# Replacing side chains in a minibinder, step by step

The target is a penicillin-binding C-terminal domain-containing protein.

Target sequence: MLSVQEARGTAGIQPVKDEPPAKIHVDPPLADQLRGGRVVIPYYAENLRIVPVYGPAALEITPRVGHIHVTVDDAPWHWLDSSGEPVILNGFPPGPHKVLIQLVNAIHVPLDQAVVEFTVPAR

Starting binder: QSYLEEKLQEMFGNFQQIARYDGRRGIRLLRRMYRIMMSYVDLVIARASSEEERRKYRFMRRFIRRQYRGIIRELRARQ

Predicted structure:
Amino acid sequence: MLSVQEARGTAGIQPVKDEPPAKIHVDPPLADQLRGGRVVIPYYAENLRIVPVYGPAALEITPRVGHIHVTVDDAPWHWLDSSGEPVILNGFPPGPHKVLIQLVNAIHVPLDQAVVEFTVPAR
Amino acid sequence: QSYLEEKLQEMFGNFQQIARYDGRRGIRLLRRMYRIMMSYVDLVIARASSEEERRKYRFMRRFIRRQYRGIIRELRARQ
Repeated sequence: MLSVQEARGTAGIQPVKDEPPAKIHVDPPLADQLRGGRVVIPYYAENLRIVPVYGPAALEITPRVGHIHVTVDDAPWHWLDSSGEPVILNGFPPGPHKVLIQLVNAIHVPLDQAVVEFTVPAR
Repeated sequence: QSYLEEKLQEMFGNFQQIARYDGRRGIRLLRRMYRIMMSYVDLVIARASSEEERRKYRFMRRFIRRQYRGIIRELRARQ
């Protein structure tokens, strides 16, 4: 006689396809670039493909697709980056800054995030 | 208004991607994209319904301009 828990876990009833949790891994800005005032932030996404595909129909794509949202210094806006390549930023004034990188799905729902803090040297 | 903002967010992301990939060949394209982005930002500012929205989009305009100038400087320095 199977318990409810055993029936869910072992019975022939299959769940909707599961993908592992999406995660973002962000490195500190490259130090040599930062000394020159160029902010280069490497990252990679786990369990999500970074591609420029958007909208509710794209939620049906497997393996899961999405992109990142990038926010600077708690600004009230962000932009989209679907390249999968390091975030590269120029023109920061000297001093402390931070960058929020959100990993999002095709309808812009956040799945994970990281904050990177750094100081741009005085010129 | 959300359509214009979404378009601007995509355009700025694409602009930065092109800037890293297409070096000196892309400066004319980048300048054209910059002008288009600034036109969109100015339209969004003109249509903003609150001072809070205007502040947001003025910040966006300033940041895009700083990025553009920094990118162009970097590309020219790679001579």

Every structure and every effect on binding here is a computed prediction, not a measurement.

## Step 1

Q: Would the binder replacements Met60 to Leu and Ile71 to Tyr tighten or loosen the predicted grip?

A: Neither, likely, so the starting design remains the incumbent. Both sit in helix 3. Leu60 rests on target Trp77 as methionine does. Tyr71 keeps target Asn90 and adds packing and a backbone hydrogen bond at target Ile88, but binder Phe59 and Phe63 lose Trp77, perhaps cancelling the gain.

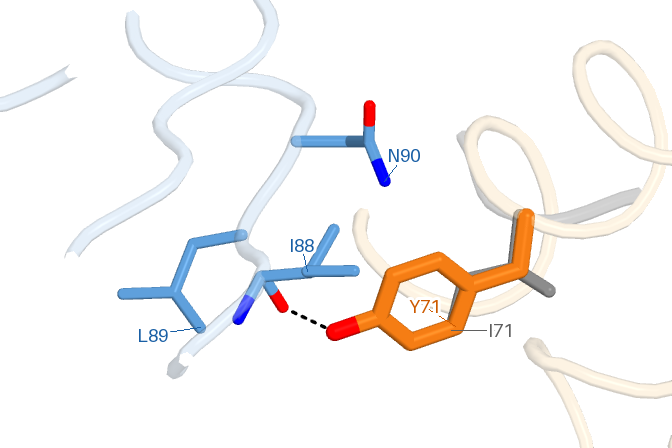
Ile71 to Tyr near target Ile88, Leu89 and Asn90, with the old side chain gray, the new one orange and target residues blue. The close-ups each come from a single predicted structure, whose polar contacts are dashed; the text follows the consensus of the predictions, so the two can differ.

## Step 2

Q: Should a binder with Gly13 to Val and Lys56 to Tyr be expected to bind worse than the incumbent?

A: No, about the same, and the incumbent stays. Val13, in helix 1, only grazes target Leu80. Tyr56, in helix 3, lies against target Pro76 and Trp77 just as lysine does, which suggests that this contact needs no positive charge.

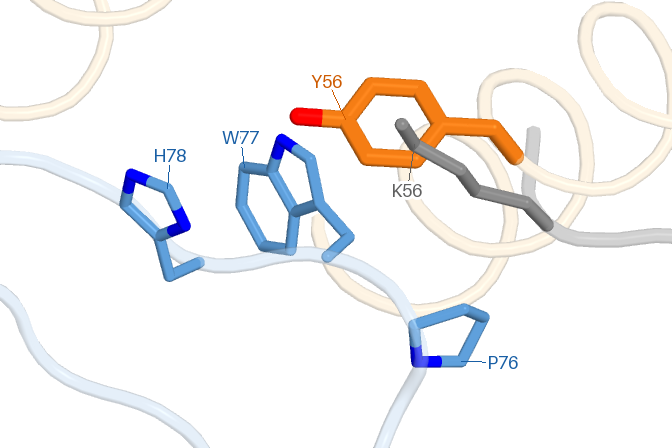
Lys56 to Tyr beside target Pro76, Trp77 and His78.

## Step 3

Q: Do Gln9 to His and Phe63 to Leu push the predicted affinity up or down?

A: Down, and both are dropped. In the incumbent, Gln9 of helix 1 lies along target His78, Trp79 and Leu80 and hydrogen-bonds to the His78 backbone. Phe63 of helix 3 meets target Val72, Trp77 and Trp79. The variant has no reliable modelled placement, so its contacts cannot tell us which replacement matters.

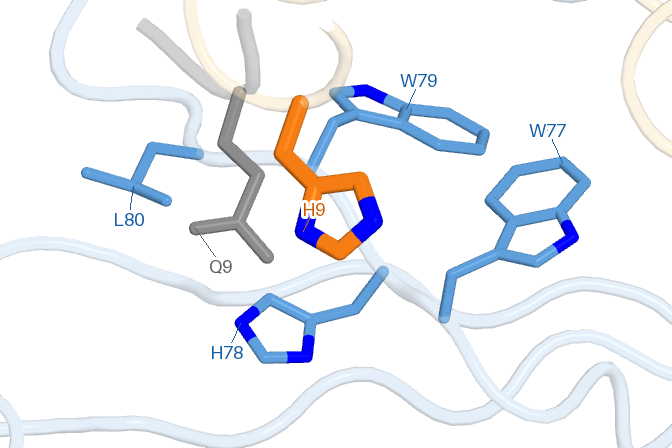
Gln9 to His with target Trp77, His78, Trp79 and Leu80.

## Step 4

Q: With Gln9 to Asn and Gln67 to Arg, would the modelled binder hold on more firmly?

A: No, less firmly, so neither is kept. The shorter Asn9 retains the bond to the target His78 backbone and adds one to Trp77, but stops packing against His78. Arg67, in helix 3, keeps its bond to the target Asn90 backbone and adds bonds to that side chain and the Ile88 backbone. The contacts do not readily explain the decline.

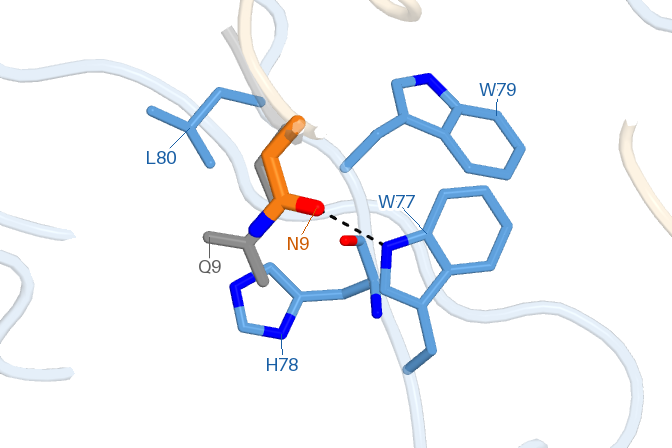
Gln9 to Asn against target Trp77 through Leu80.

## Step 5

Q: Are Glu6 to His and Arg20 to Val predicted to make the binder hold the target less well?

A: No, comparable binding is predicted, and the incumbent stands. Val20, in a binder loop, keeps target Ile88 but gives up arginine's salt bridge to Glu85 and hydrogen bond to the Pro86 backbone. His6, in helix 1, settles against target Tyr54 and Leu80, whereas glutamate only brushes His108. Either those polar links matter little or the new packing compensates.

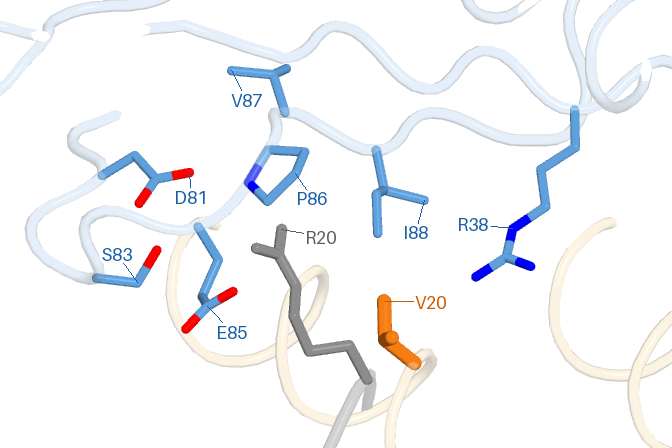
Arg20 to Val among target residues including Glu85, Pro86 and Ile88.

## Step 6

Q: Would Phe12 to Tyr and Gln67 to Ala tighten or loosen the computed grip?

A: Loosen it, and both are set aside. Tyr12, in helix 1, keeps phenylalanine's contacts with target Trp77 and Trp79. Ala67 cannot make glutamine's hydrogen bond to the target Asn90 backbone, and binder Lys56 slips off Trp77. The lost bond is a plausible cause, though tyrosine's hydroxyl may also suit the aromatic patch poorly.

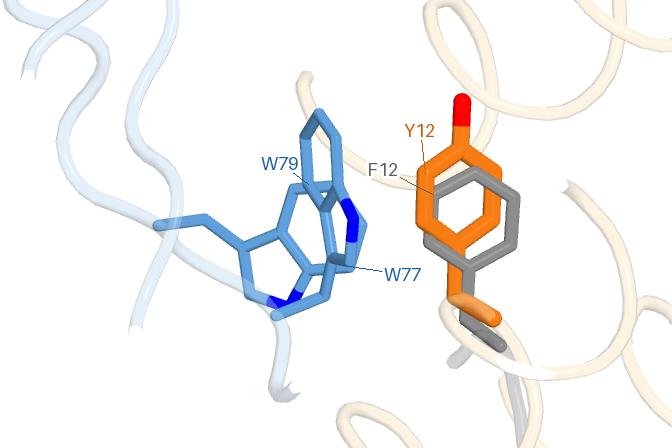
Phe12 to Tyr beside target Trp77 and Trp79.

## Step 7

Q: Should Lys56 to Thr with Gly70 to Ala give worse predicted binding?

A: No, about the same, so nothing carries forward. The short Thr56 reaches target Pro76 but no longer Trp77. Farther along helix 3, alanine's methyl group turns a glancing touch on target Asn90 into packing. A small loss and a small gain may balance.

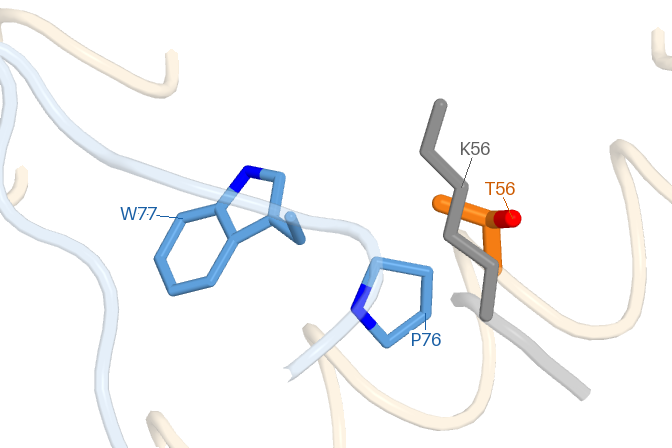
Lys56 to Thr near target Pro76 and Trp77.

## Step 8

Q: Which way do Ala19 to Ser and Ser39 to Arg move the predicted affinity?

A: Up, by a large margin, and this variant becomes the incumbent. Ser19, in the loop after helix 1, comes just within reach of target Arg38, Ile88 and Asn90. Position 39, in helix 2, has no steady target contact before or after.

Binder Gln17 gains hydrogen bonds to target Asp81 and the Pro86 backbone, while binder Arg20 loses its salt bridge and backbone bond. The benefit may be indirect, through the loop's arrangement or the binder's fold, and neither replacement can be credited alone.

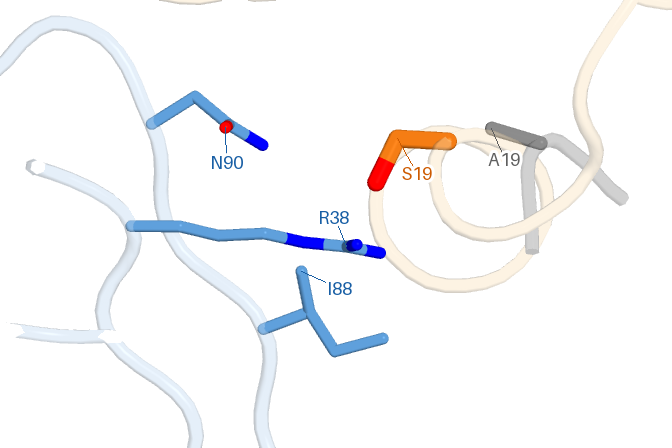
Ala19 to Ser near target Arg38, Ile88 and Asn90.

## Step 9

Q: Given Gln16 to Glu and Arg78 to Gln, is the binder expected to hold more firmly?

A: No, far less firmly, and the incumbent stays. Gln16, at the end of helix 1, rests on target Trp79, where a negative charge could be costly. Removing Arg78 from helix 3 might relieve repulsion from target Arg38, yet no benefit shows. The variant cannot be placed with confidence, so the cause is uncertain.

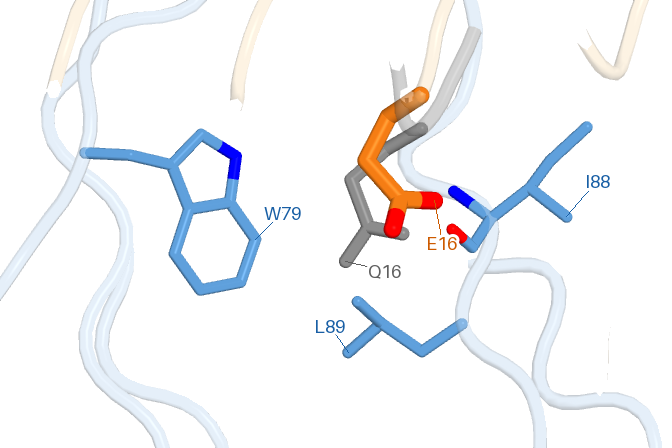
Gln16 to Glu with target Trp79, Ile88 and Leu89.

## Step 10

Q: Is the variant with Phe63 to Leu and Arg78 to Lys expected to bind less well than the incumbent?

A: Yes, the predicted binding is weaker, so both are discarded. Phe63 spans target Val72, Trp77, Trp79 and Phe92, while leucine reaches only Trp77. Lys78 leaves a positive charge near target Arg38, as before. Since Leu63 also appears in the setback of step 3, this hydrophobic patch probably wants the broad aromatic ring.

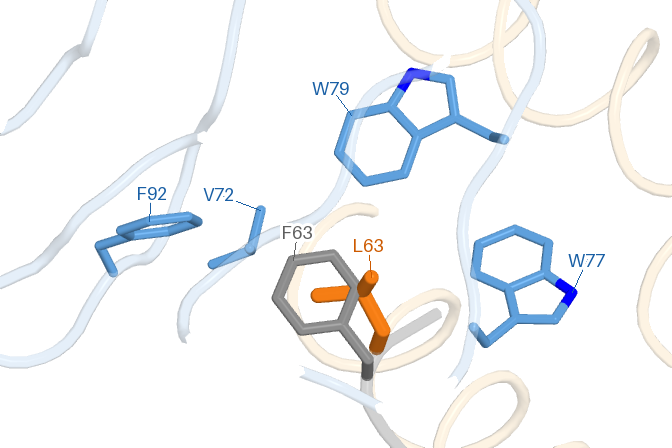
Phe63 to Leu facing target Val72, Trp77, Trp79 and Phe92.

## Step 11

Q: Would Gln16 to His and Glu74 to His tighten or loosen the modelled hold?

A: Loosen it, and neither is retained. His16 keeps target Trp79, adds Leu89 and bonds to the Ile88 backbone. His74, in helix 3, lies against target Arg38, whereas glutamate only skims Asn90. However, binder Gln17 loses its bonds to target Asp81 and Pro86. That loss, or the removal of an acid near Arg38, may outweigh the additions.

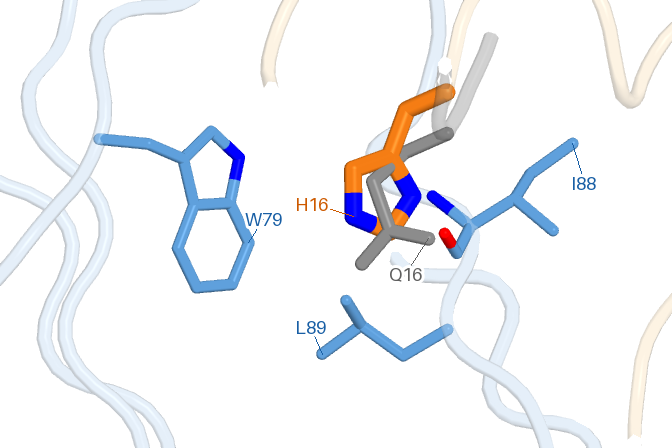
Gln16 to His beside target Trp79, Ile88 and Leu89.

## Step 12

Q: Should Gln9 to Leu with Gly13 to Met bind worse in the prediction?

A: Yes, worse than the incumbent, which stays. Gln9 packs along target His78 to Leu80, with a backbone-to-backbone hydrogen bond at Leu80, but Leu9 hardly meets His78. Met13 takes up contact with Leu80, and the binder shifts, pulling its Gln16 off target Trp79 and its Gln17 off Asp81 and Ser83. Losing the glutamine, adding bulk at 13, or both may unseat helix 1.

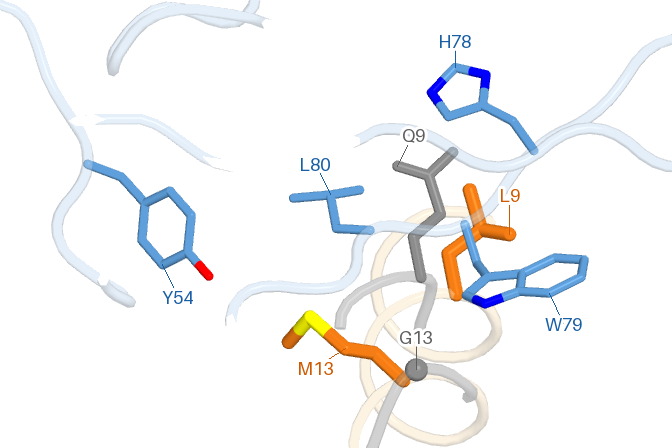
Gln9 to Leu and Gly13 to Met with target Tyr54, His78, Trp79 and Leu80.

## Step 13

Q: Do Arg20 to Leu and Glu74 to Ser raise or lower the computed affinity?

A: They lower it, and both are dropped. Leu20 keeps target Ile88 but loses Glu85, and Ser74 gives up glutamate's faint touch on target Asn90. Valine at 20 is tolerated in step 5, so suspicion leans toward losing Glu74, although the partner replacement and the incumbent both differ.

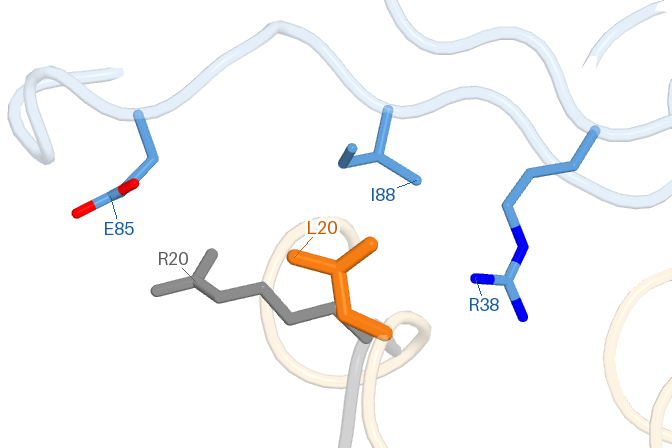
Arg20 to Leu near target Arg38, Glu85 and Ile88.

## Step 14

Q: With Gln1 to Leu and Lys56 to Leu, would the predicted hold be firmer?

A: No, less firm, so the incumbent remains. At the binder's tip, Leu1 loses a marginal contact with target His108. Leu56 keeps target Pro76 but loses Trp77. Threonine does the same in step 7 with no net penalty, so that loss is an incomplete explanation.

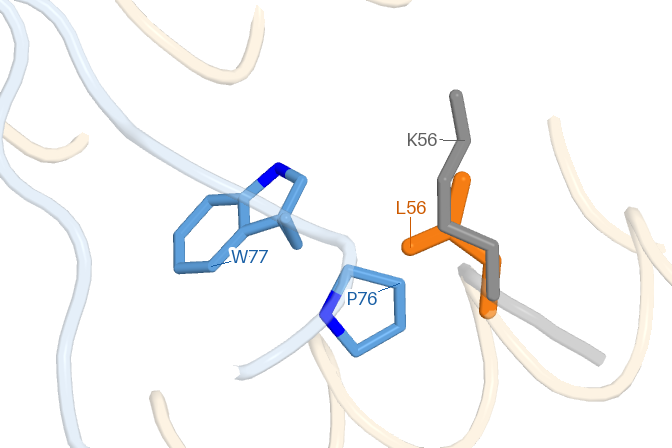
Lys56 to Leu beside target Pro76 and Trp77.

## Step 15

Q: Would one anticipate Glu6 to Arg and Phe59 to Tyr to weaken the predicted binding?

A: No, comparable binding is expected, and neither is adopted. Arg6 still lies against target His108 but forfeits glutamate's hydrogen bond to it and the contact with Tyr54. In helix 3, Tyr59 rests on target Ala75, whereas phenylalanine only grazes Trp77. Both positions seem fairly tolerant.

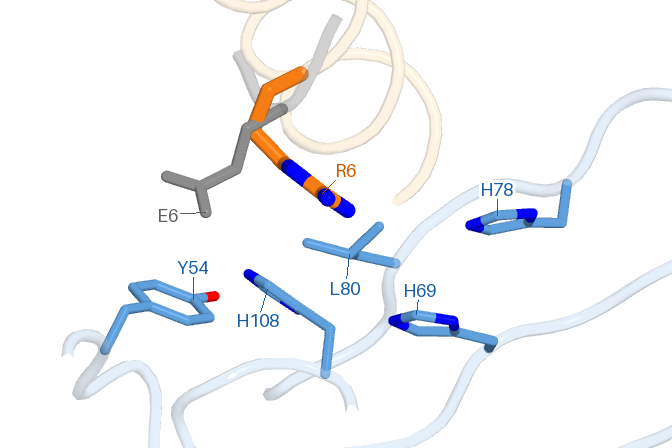
Glu6 to Arg among target residues including Tyr54, Leu80 and His108.

## Step 16

Q: Would Glu5 to Asp and Ile71 to Asn tighten or loosen the predicted grip?

A: Tighten it, giving a new incumbent. Asp5, in helix 1, hydrogen-bonds to target Trp77, where glutamate has no steady contact. Asn71 trades packing on target Asn90 for a hydrogen bond, a natural match between amides.

The binder's loop also resettles: Ile18 takes over target Ile88 from Arg20, and Ser19 and Arg20 engage target Glu85. Binder Gln16 leaves target Trp79, and Gln17 loses its bond to Pro86. The new polar contacts may explain the gain, but their shares cannot be separated.

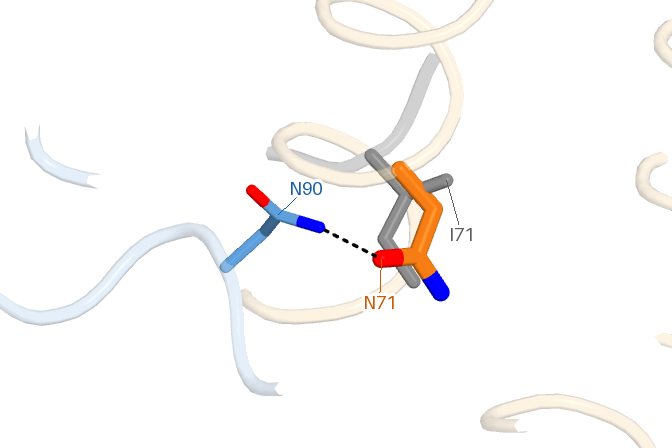
Ile71 to Asn beside target Asn90.

## Step 17

Q: Should Leu8 to Ile with Glu10 to Val be expected to bind worse?

A: No, better, and both are carried forward. These helix 1 positions stay peripheral, with 8 brushing target Trp77 and 10 brushing target Leu80. The new contacts come from helix 3, where binder Lys56, Phe59 and Ile64 now press on Trp77. The replacements may subtly change how the helices sit around that ring.

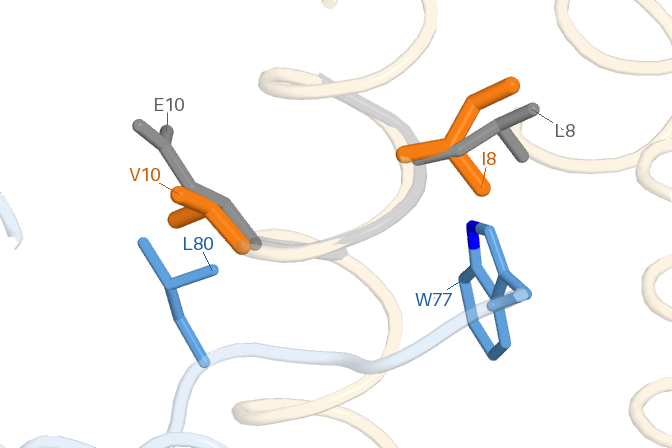
Leu8 to Ile and Glu10 to Val near target Trp77 and Leu80.

## The resulting design

The best design overall: QSYLDEKIQVMFGNFQQISRYDGRRGIRLLRRMYRIMMRYVDLVIARASSEEERRKYRFMRRFIRRQYRGNIRELRARQ

It carries Glu5 to Asp, Leu8 to Ile, Glu10 to Val, Ala19 to Ser, Ser39 to Arg and Ile71 to Asn. It is predicted to bind far better than the starting binder, with a confidently modelled interface.

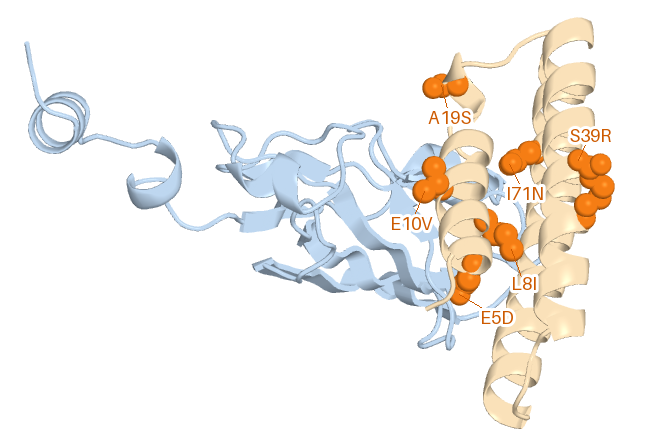
The whole final complex, with the target pale blue, the binder pale orange and side chains that differ from the start as orange spheres.

## What this target wants

The predictions favor hydrophobic cover around target Trp77 and Trp79. Binder Phe12 meets both rings, Phe63 meets Trp79 and Val72, and Phe59, Met60, Ile64 and Lys56 gather around Trp77. They also favor glutamine at binder position 9, lying along target Trp77 to Leu80, since every variant that replaces it fares worse.

Around this core, the favored designs use polar side chains. Binder Asp5 bonds to target Trp77, and the amides of binder Gln16, Gln67 and Asn71 bond to the target Ile88 backbone, Asn90 backbone and Asn90 side chain, respectively. Binder Glu74 forms a salt bridge with target Arg38. Ser19 and Arg39 are worth keeping together, despite making little direct contact.

Because every replacement comes paired with another, the cautions are inferences. The predictions discourage leucine at binder position 63, an acid at 16, and replacing Gln9, Gln67 or Glu74. Even changing Arg78, which sits near a like charge, shows no benefit. Extra contacts at one position are no guarantee of a better predicted interface.